# Editing a nanobody against an ArsR/SmtB transcription factor

The target, an ArsR/SmtB family transcription factor from Alphaproteobacteria: MQSGATGPAILDALGDPIRRLIYQRLSRRPSNVTNLAKGVPVSRSAVSHHLRVLRDALLVDVEVEGRHRVYSLRREGLEPLQGWIAEIGAARAAASGGRT

The starting nanobody: QVQLVESGGGPVEAGGSLRLSCAASGRFFSSYFLAWFRQAPGKEREFLSVLAWGSGRTSIADSVKGRFTMSRDPAKITVYLQMNGLKPEDTAVYYCAAEPLSDNDDLSDENAYSDWGQGTQVTVSS

This is the structural model for those sequences.
Amino acid sequence: MQSGATGPAILDALGDPIRRLIYQRLSRRPSNVTNLAKGVPVSRSAVSHHLRVLRDALLVDVEVEGRHRVYSLRREGLEPLQGWIAEIGAARAAASGGRT
Amino acid sequence: QVQLVESGGGPVEAGGSLRLSCAASGRFFSSYFLAWFRQAPGKEREFLSVLAWGSGRTSIADSVKGRFTMSRDPAKITVYLQMNGLKPEDTAVYYCAAEPLSDNDDLSDENAYSDWGQGTQVTVSS
């Protein structure tokens, strides 16, 4: 049904300084748009847009609490990026002709 | 662009039950919310329930709590509205809606939703 994001797609999603700040705040606790907007120098509309980018990259989940949406980190969200970084490290070791 | 198709409406006697279905197709993510609204002639659209697709967690409007429940079938990409103890005042067109594009935190606000079905008529006779 749903596929994971790729390492490069995750890197793109985290390439914006404001979006990284939002992501870091969600790593501490789940939050709604109103609370997240208090901590960043952009409008509520802009925070919602950044959250959509993170959501589409499968980095955050959304829930309903009462009648409001609440965002949280997706637990396995960074795994494809971690895998992609590990692949680059392995390719570099192979290219240098060395194993230690 | 989620396409939504409601079904299961029709005539029913007071005290009866109906289960409405809303089949979703097109681009669909686990982060989507799906909601049921209804509209009686000459009235504003009324929020009934919302479901967070990823978890299946729901919220139900107080006016129908205890009588209506919302659920999903992930295999069919379908949400349901089970309506029990139906009354003549439940007569309305029932709409399914999906949210992917709103900056509105209030999921009971019809303006939070960008994709809507055509509606299915429910008519409750006394």

The target site spans helix residues V33, T34, R44, S45, S48, R52, R55 and D56, strand residues V62, E63, V64, H68, R69 and Y71, and loop residues N32, G66 and R67. Numbering is sequential along each chain, rather than by an antibody scheme.

Every structure and binding effect here is computed, not measured. Each round edits the nanobody's working design, and the edits stay only if the prediction improves.

## 1. What does S31D do in CDR1?

Computed binding goes up, and the edit stays. The starting nanobody has no reliable placement, whereas the new aspartate rests against target R55 and forms a salt bridge with it. Pairing these opposite charges plausibly helps settle the complex.

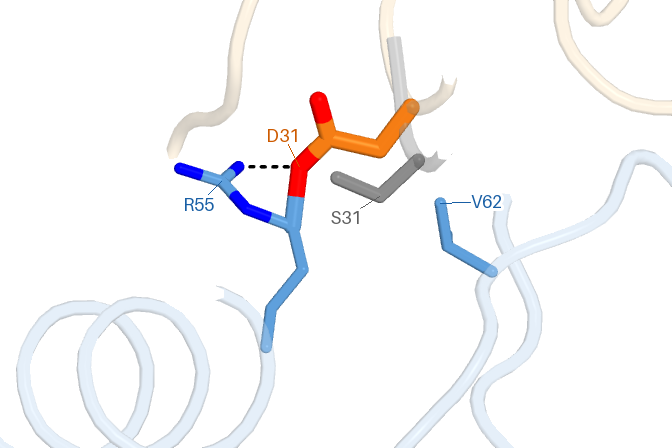
S31D with target R55 and V62, showing the old side chain in gray, the new one in orange and target residues in blue. The close-ups each come from a single predicted structure, whose polar contacts are dashed; the text follows the consensus of the predictions, so the two can differ.

## 2. How do F33S in CDR1 and S59Q in CDR2 fare?

Computed binding goes down sharply. Nanobody F33 lies against target V62, E63, V64 and R69, and S59 hydrogen-bonds to the target's G66 backbone. After the edits, the model cannot place the nanobody reliably. Removing the broad aromatic ring could explain this, but so could lengthening residue 59.

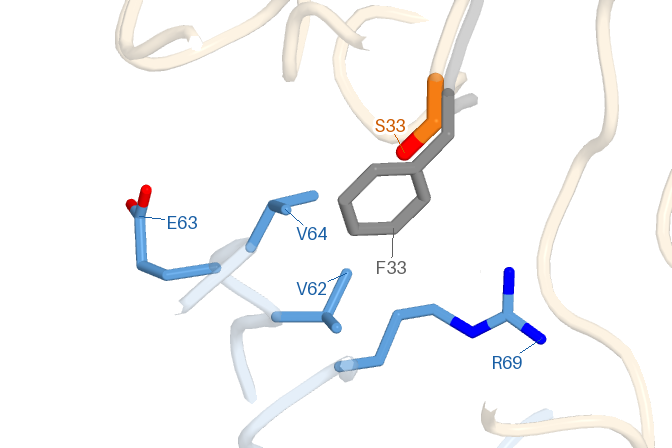
F33S with target V62, E63, V64 and R69.

## 3. What follows from P100K and D105E in CDR3?

Computed binding goes down. The proline has no lasting contact, and the lysine only grazes target R55. D105 nestles against target N32 and V33, hydrogen-bonding to T34 and the V33, T34 and R69 backbones. The longer glutamate trades those bonds for ones to target S48 and Y71 and a salt bridge with R69. Either that shift or a positive charge among arginines may hurt.

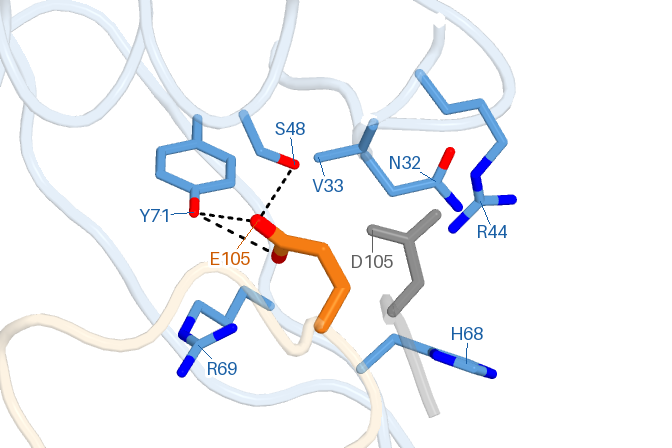
D105E with target N32, V33, S48, R69 and Y71.

## 4. What happens with A52N in CDR2?

Computed binding goes up, so N52 joins the working design. Alanine only brushes target E63 and V64, while asparagine hydrogen-bonds to E63 and the V62 backbone. Nanobody R57 also settles against E63. An amide seems well suited to this strand's polar groups.

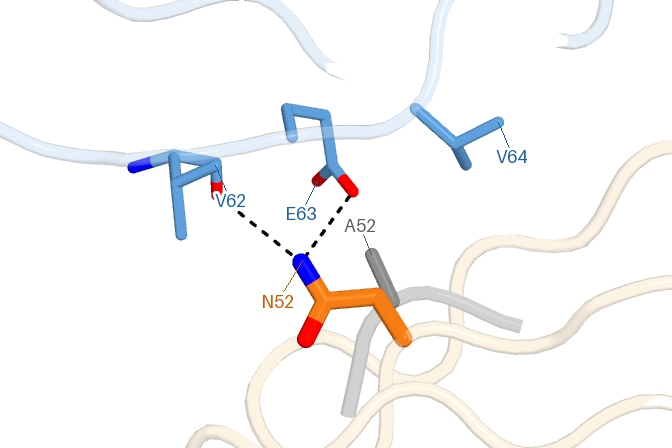
A52N with target V62, E63 and V64.

## 5. Where do F29S in CDR1 and P100D in CDR3 lead?

Computed binding goes up, and both edits are kept. Residue 29 has no lasting target contact in either form, and neither does the proline. D100 forms a salt bridge and a backbone hydrogen bond with target R52. That charge pair is a plausible cause, though the edits are not tested separately.

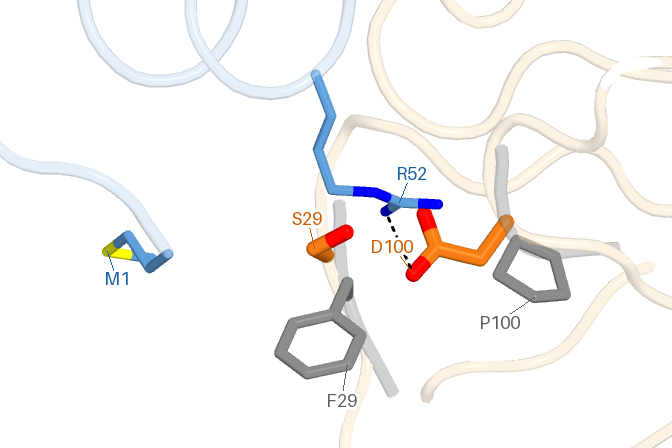
P100D and F29S with target M1 and R52.

## 6. What is the effect of D105H?

Computed binding goes down steeply. The aspartate's hydrogen bonds around target V33 and T34 give way to a complex with no dependable arrangement. A bulky, mostly neutral ring probably cannot replace a compact carboxylate there.

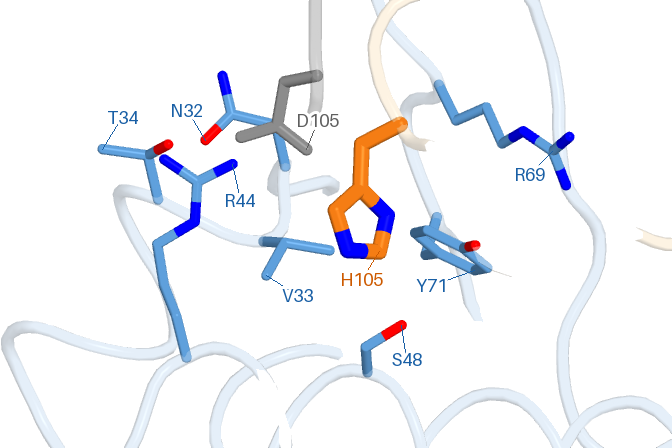
D105H with target N32, V33, T34 and R69.

## 7. What about F28S in CDR1 with E99N in CDR3?

With this pair, computed binding goes down. Neither version of residue 28 holds a target contact. E99's salt bridge with target R69 becomes a hydrogen bond from neutral asparagine, and nanobody L101 leaves target V62. The lost charge may matter, although F28S could contribute.

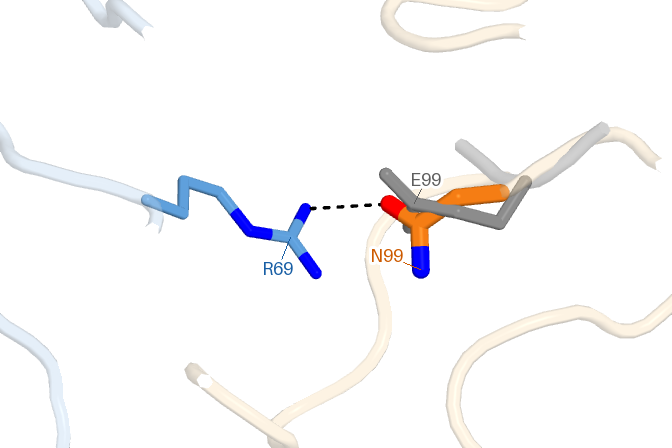
E99N with target R69.

## 8. How does CDR3 respond to E99T and D100I?

Computed binding goes down. Threonine scarcely reaches target R69, and isoleucine swaps the links to target R52 for a backbone hydrogen bond with R69. Both salt bridges disappear and neighboring loop contacts shift, suggesting that these acids help position CDR3.

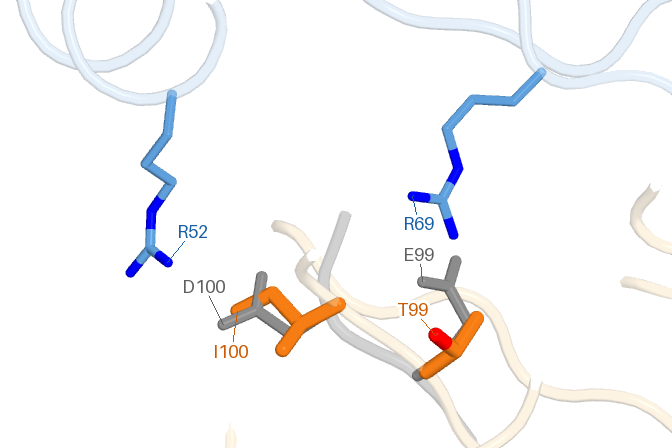
D100I and E99T with target R52 and R69.

## 9. What does S102F change in CDR3?

It sends computed binding down. Serine's backbone hydrogen-bonds to target R69. Phenylalanine instead lies against target R52 and Y71, and its backbone bonds to S48, which nanobody L101 releases. The added packing apparently does not repay the rearrangement.

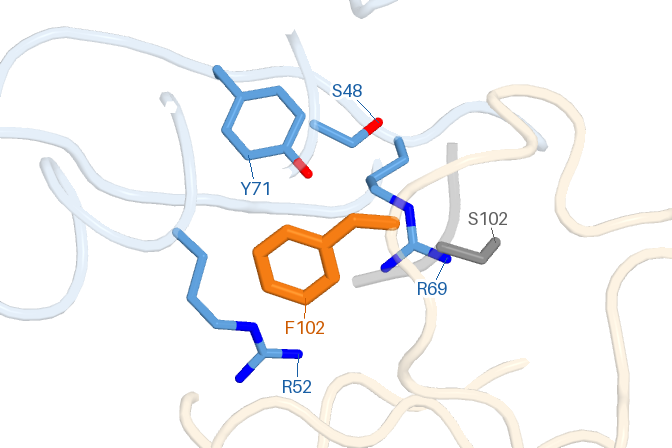
S102F with target S48, R52, R69 and Y71.

## 10. What comes of pairing D100Q with S102L?

Computed binding goes down a long way. Glutamine loses the salt bridge and only skims target R52 and R55. Leucine leans on target R69 without serine's backbone bond, while nanobody L101 lets go of target S48 and V62. Lost charge and added bulk may both unsettle the loop.

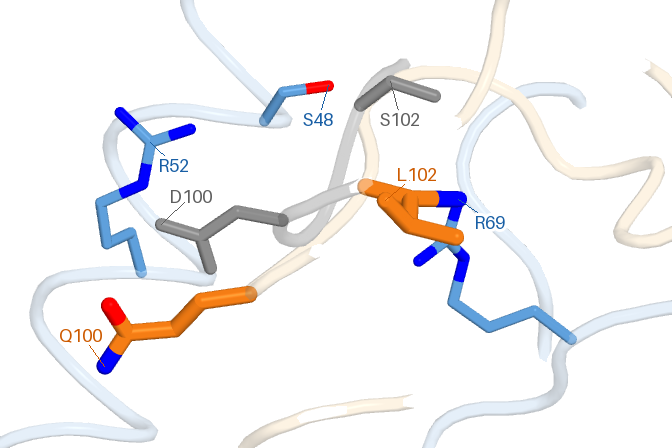
S102L and D100Q with target S48, R52 and R69.

## 11. How does D105A turn out?

Computed binding goes down heavily, and the nanobody's placement becomes uncertain. Alanine is small but offers no side-chain hydrogen bonds to target V33 and T34. Since histidine also fares badly, aspartate's chemistry seems to matter beyond its size.

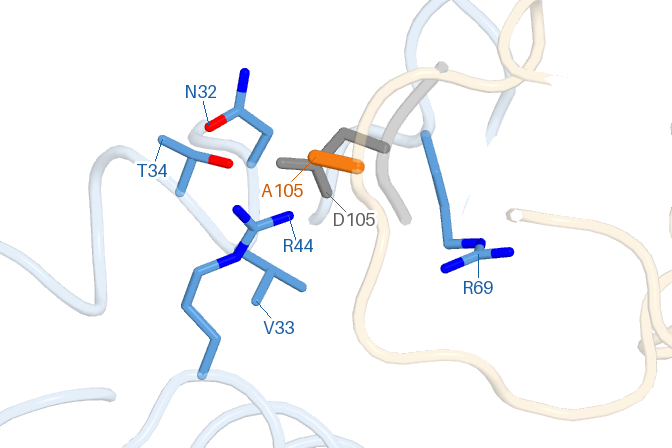
D105A with target N32, V33, T34 and R69.

## 12. What happens when N52V accompanies L101Y in CDR3?

Computed binding goes down. Valine touches target E63 and V64 but cannot make asparagine's side-chain hydrogen bonds. Tyrosine rests on target R52, giving up leucine's contacts with S48 and V62, and nanobody E99 loses its salt bridge. Either edit could be responsible.

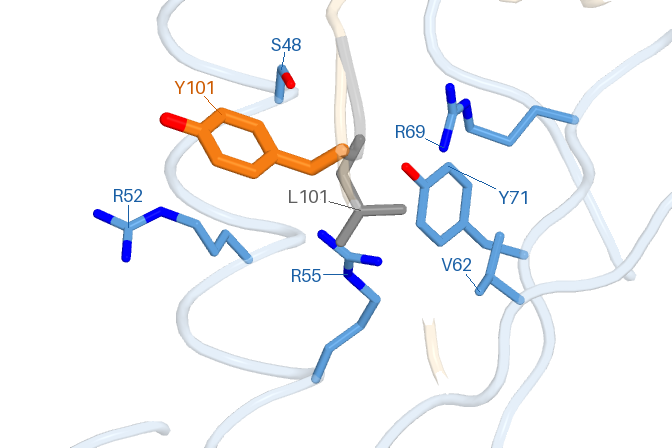
L101Y with target S48, R52, V62 and R69.

## 13. What do L101K and D105N do together?

Here computed binding goes down markedly. Lysine moves from leucine's partners, target S48 and V62, to R52, which loses its salt bridge with nanobody D100. Asparagine abandons the V33 and T34 region to hydrogen-bond with target H68. Both edits make the loop less negative, probably a poor match for this arginine-rich surface.

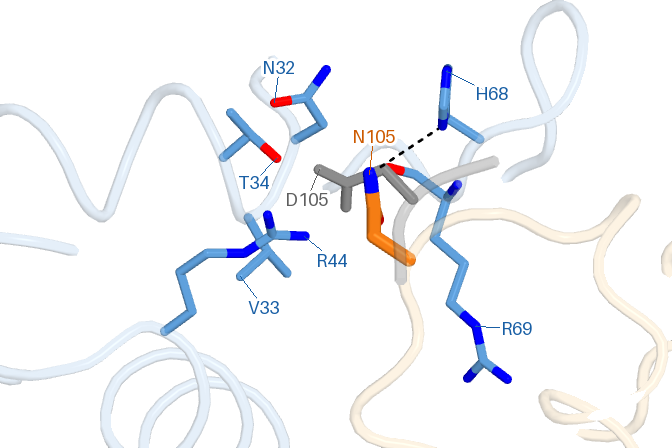
D105N with target N32, V33, T34, H68 and R69.

## 14. How do R57Q in CDR2 and S108T in CDR3 perform?

Computed binding goes down substantially. Glutamine keeps arginine's contact with target E63 and adds a hydrogen bond to the V64 backbone. Threonine stays against target R67 and adds a hydrogen bond too. Elsewhere, nanobody N52 and L101 lose some packing, but the contacts do not explain so large a drop.

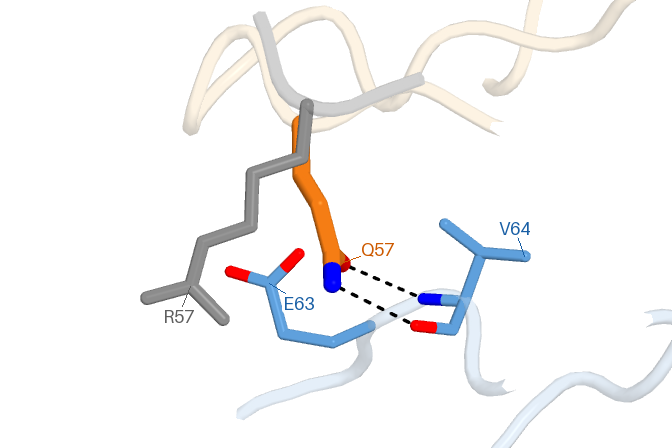
R57Q with target E63 and V64.

## 15. What results from S59Y and S108Y?

Computed binding goes down by a wide margin. Residue 59 exchanges its hydrogen bond to the target's G66 backbone for packing on V64, while residue 108 remains against target R67. Nanobody L101 loses target S48 and V62. The rings may crowd the target's loop, though their separate effects are unknown.

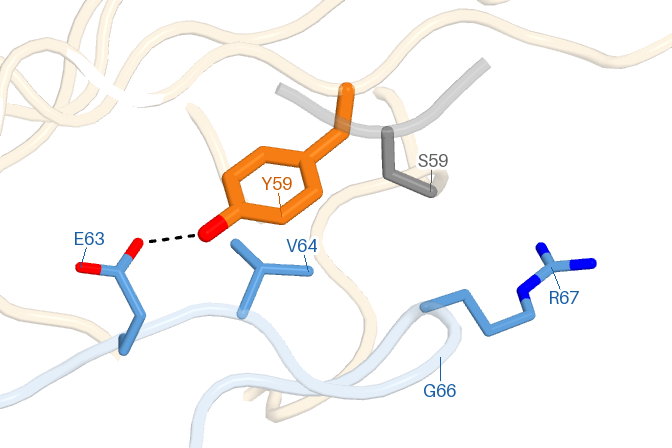
S59Y with target V64, G66 and R67.

## 16. What does Y32H bring to CDR1?

Computed binding goes up, and the edit is carried forward. Neither ring makes lasting contact with the target, and nanobody D31 loses packing on target R55 while keeping its salt bridge. The contacts leave the gain unexplained.

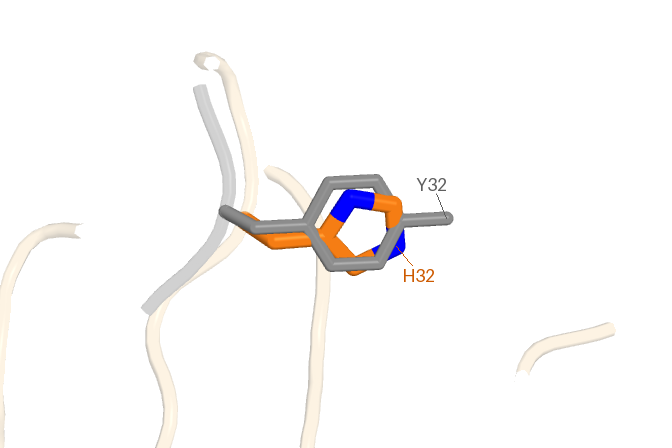
Y32H, with no target residue close enough to be drawn.

## 17. What is the outcome of H32Y with N52R?

Computed binding goes down greatly. Nanobody residue 32 still has no steady partner. Arginine keeps the bond to the target's V62 backbone and forms a salt bridge with E63, but nanobody D100 loses its backbone bond to target R52 and L101 leaves V62. The long side chain may shift the fit, and undoing Y32H probably contributes.

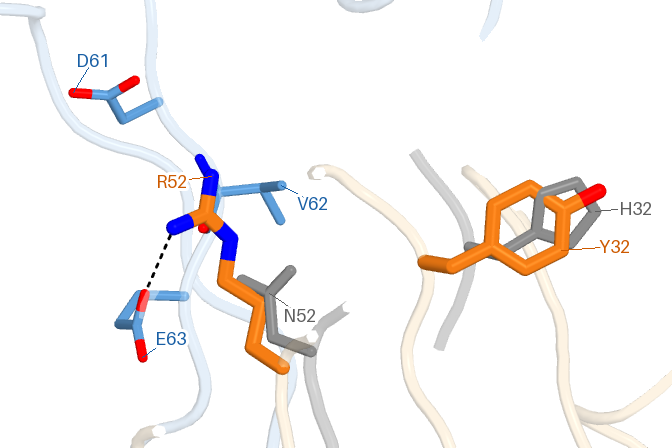
N52R and H32Y with target D61, V62 and E63.

## The resulting design

The best design carries F29S, S31D, Y32H, A52N and P100D: QVQLVESGGGPVEAGGSLRLSCAASGRFSSDHFLAWFRQAPGKEREFLSVLNWGSGRTSIADSVKGRFTMSRDPAKITVYLQMNGLKPEDTAVYYCAAEDLSDNDDLSDENAYSDWGQGTQVTVSS

Its computed binding is far above that of the starting nanobody, and the predicted interface is moderately confident.

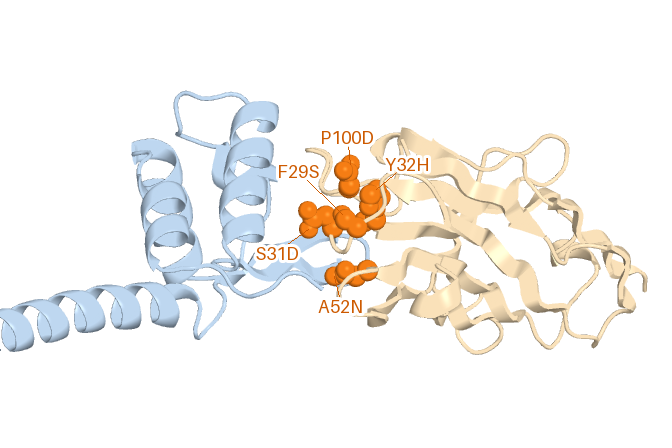
The whole final complex, with the target pale blue, the nanobody pale orange and side chains that differ from the start as orange spheres.

## What this target wants from a binder

The predictions favor acids facing the target's arginines: nanobody D31 opposite R55, E99 opposite R69 and D100 opposite R52, although D31 also sits near the like-charged target D56. Aspartate at nanobody position 105, hydrogen-bonded around target V33 and T34, is especially well supported, since every design replacing it scores lower.

Along the target strand from V62 to V64, they favor the nanobody's aromatic F33 and amide N52, with S55 and R57 also meeting target E63. Nanobody L101 and L107 supply nonpolar packing on target V62 and V64 respectively. They also favor histidine over tyrosine at nanobody position 32, for unclear reasons.

The predictions argue against bulk at nanobody S102 and, less certainly because those edits come in pairs, against enlarging S59 and S108 or putting lysine at 100 or 101. Above all, they favor preserving CDR3's existing contacts, since new bonds that come with a rearranged loop often accompany lower computed binding.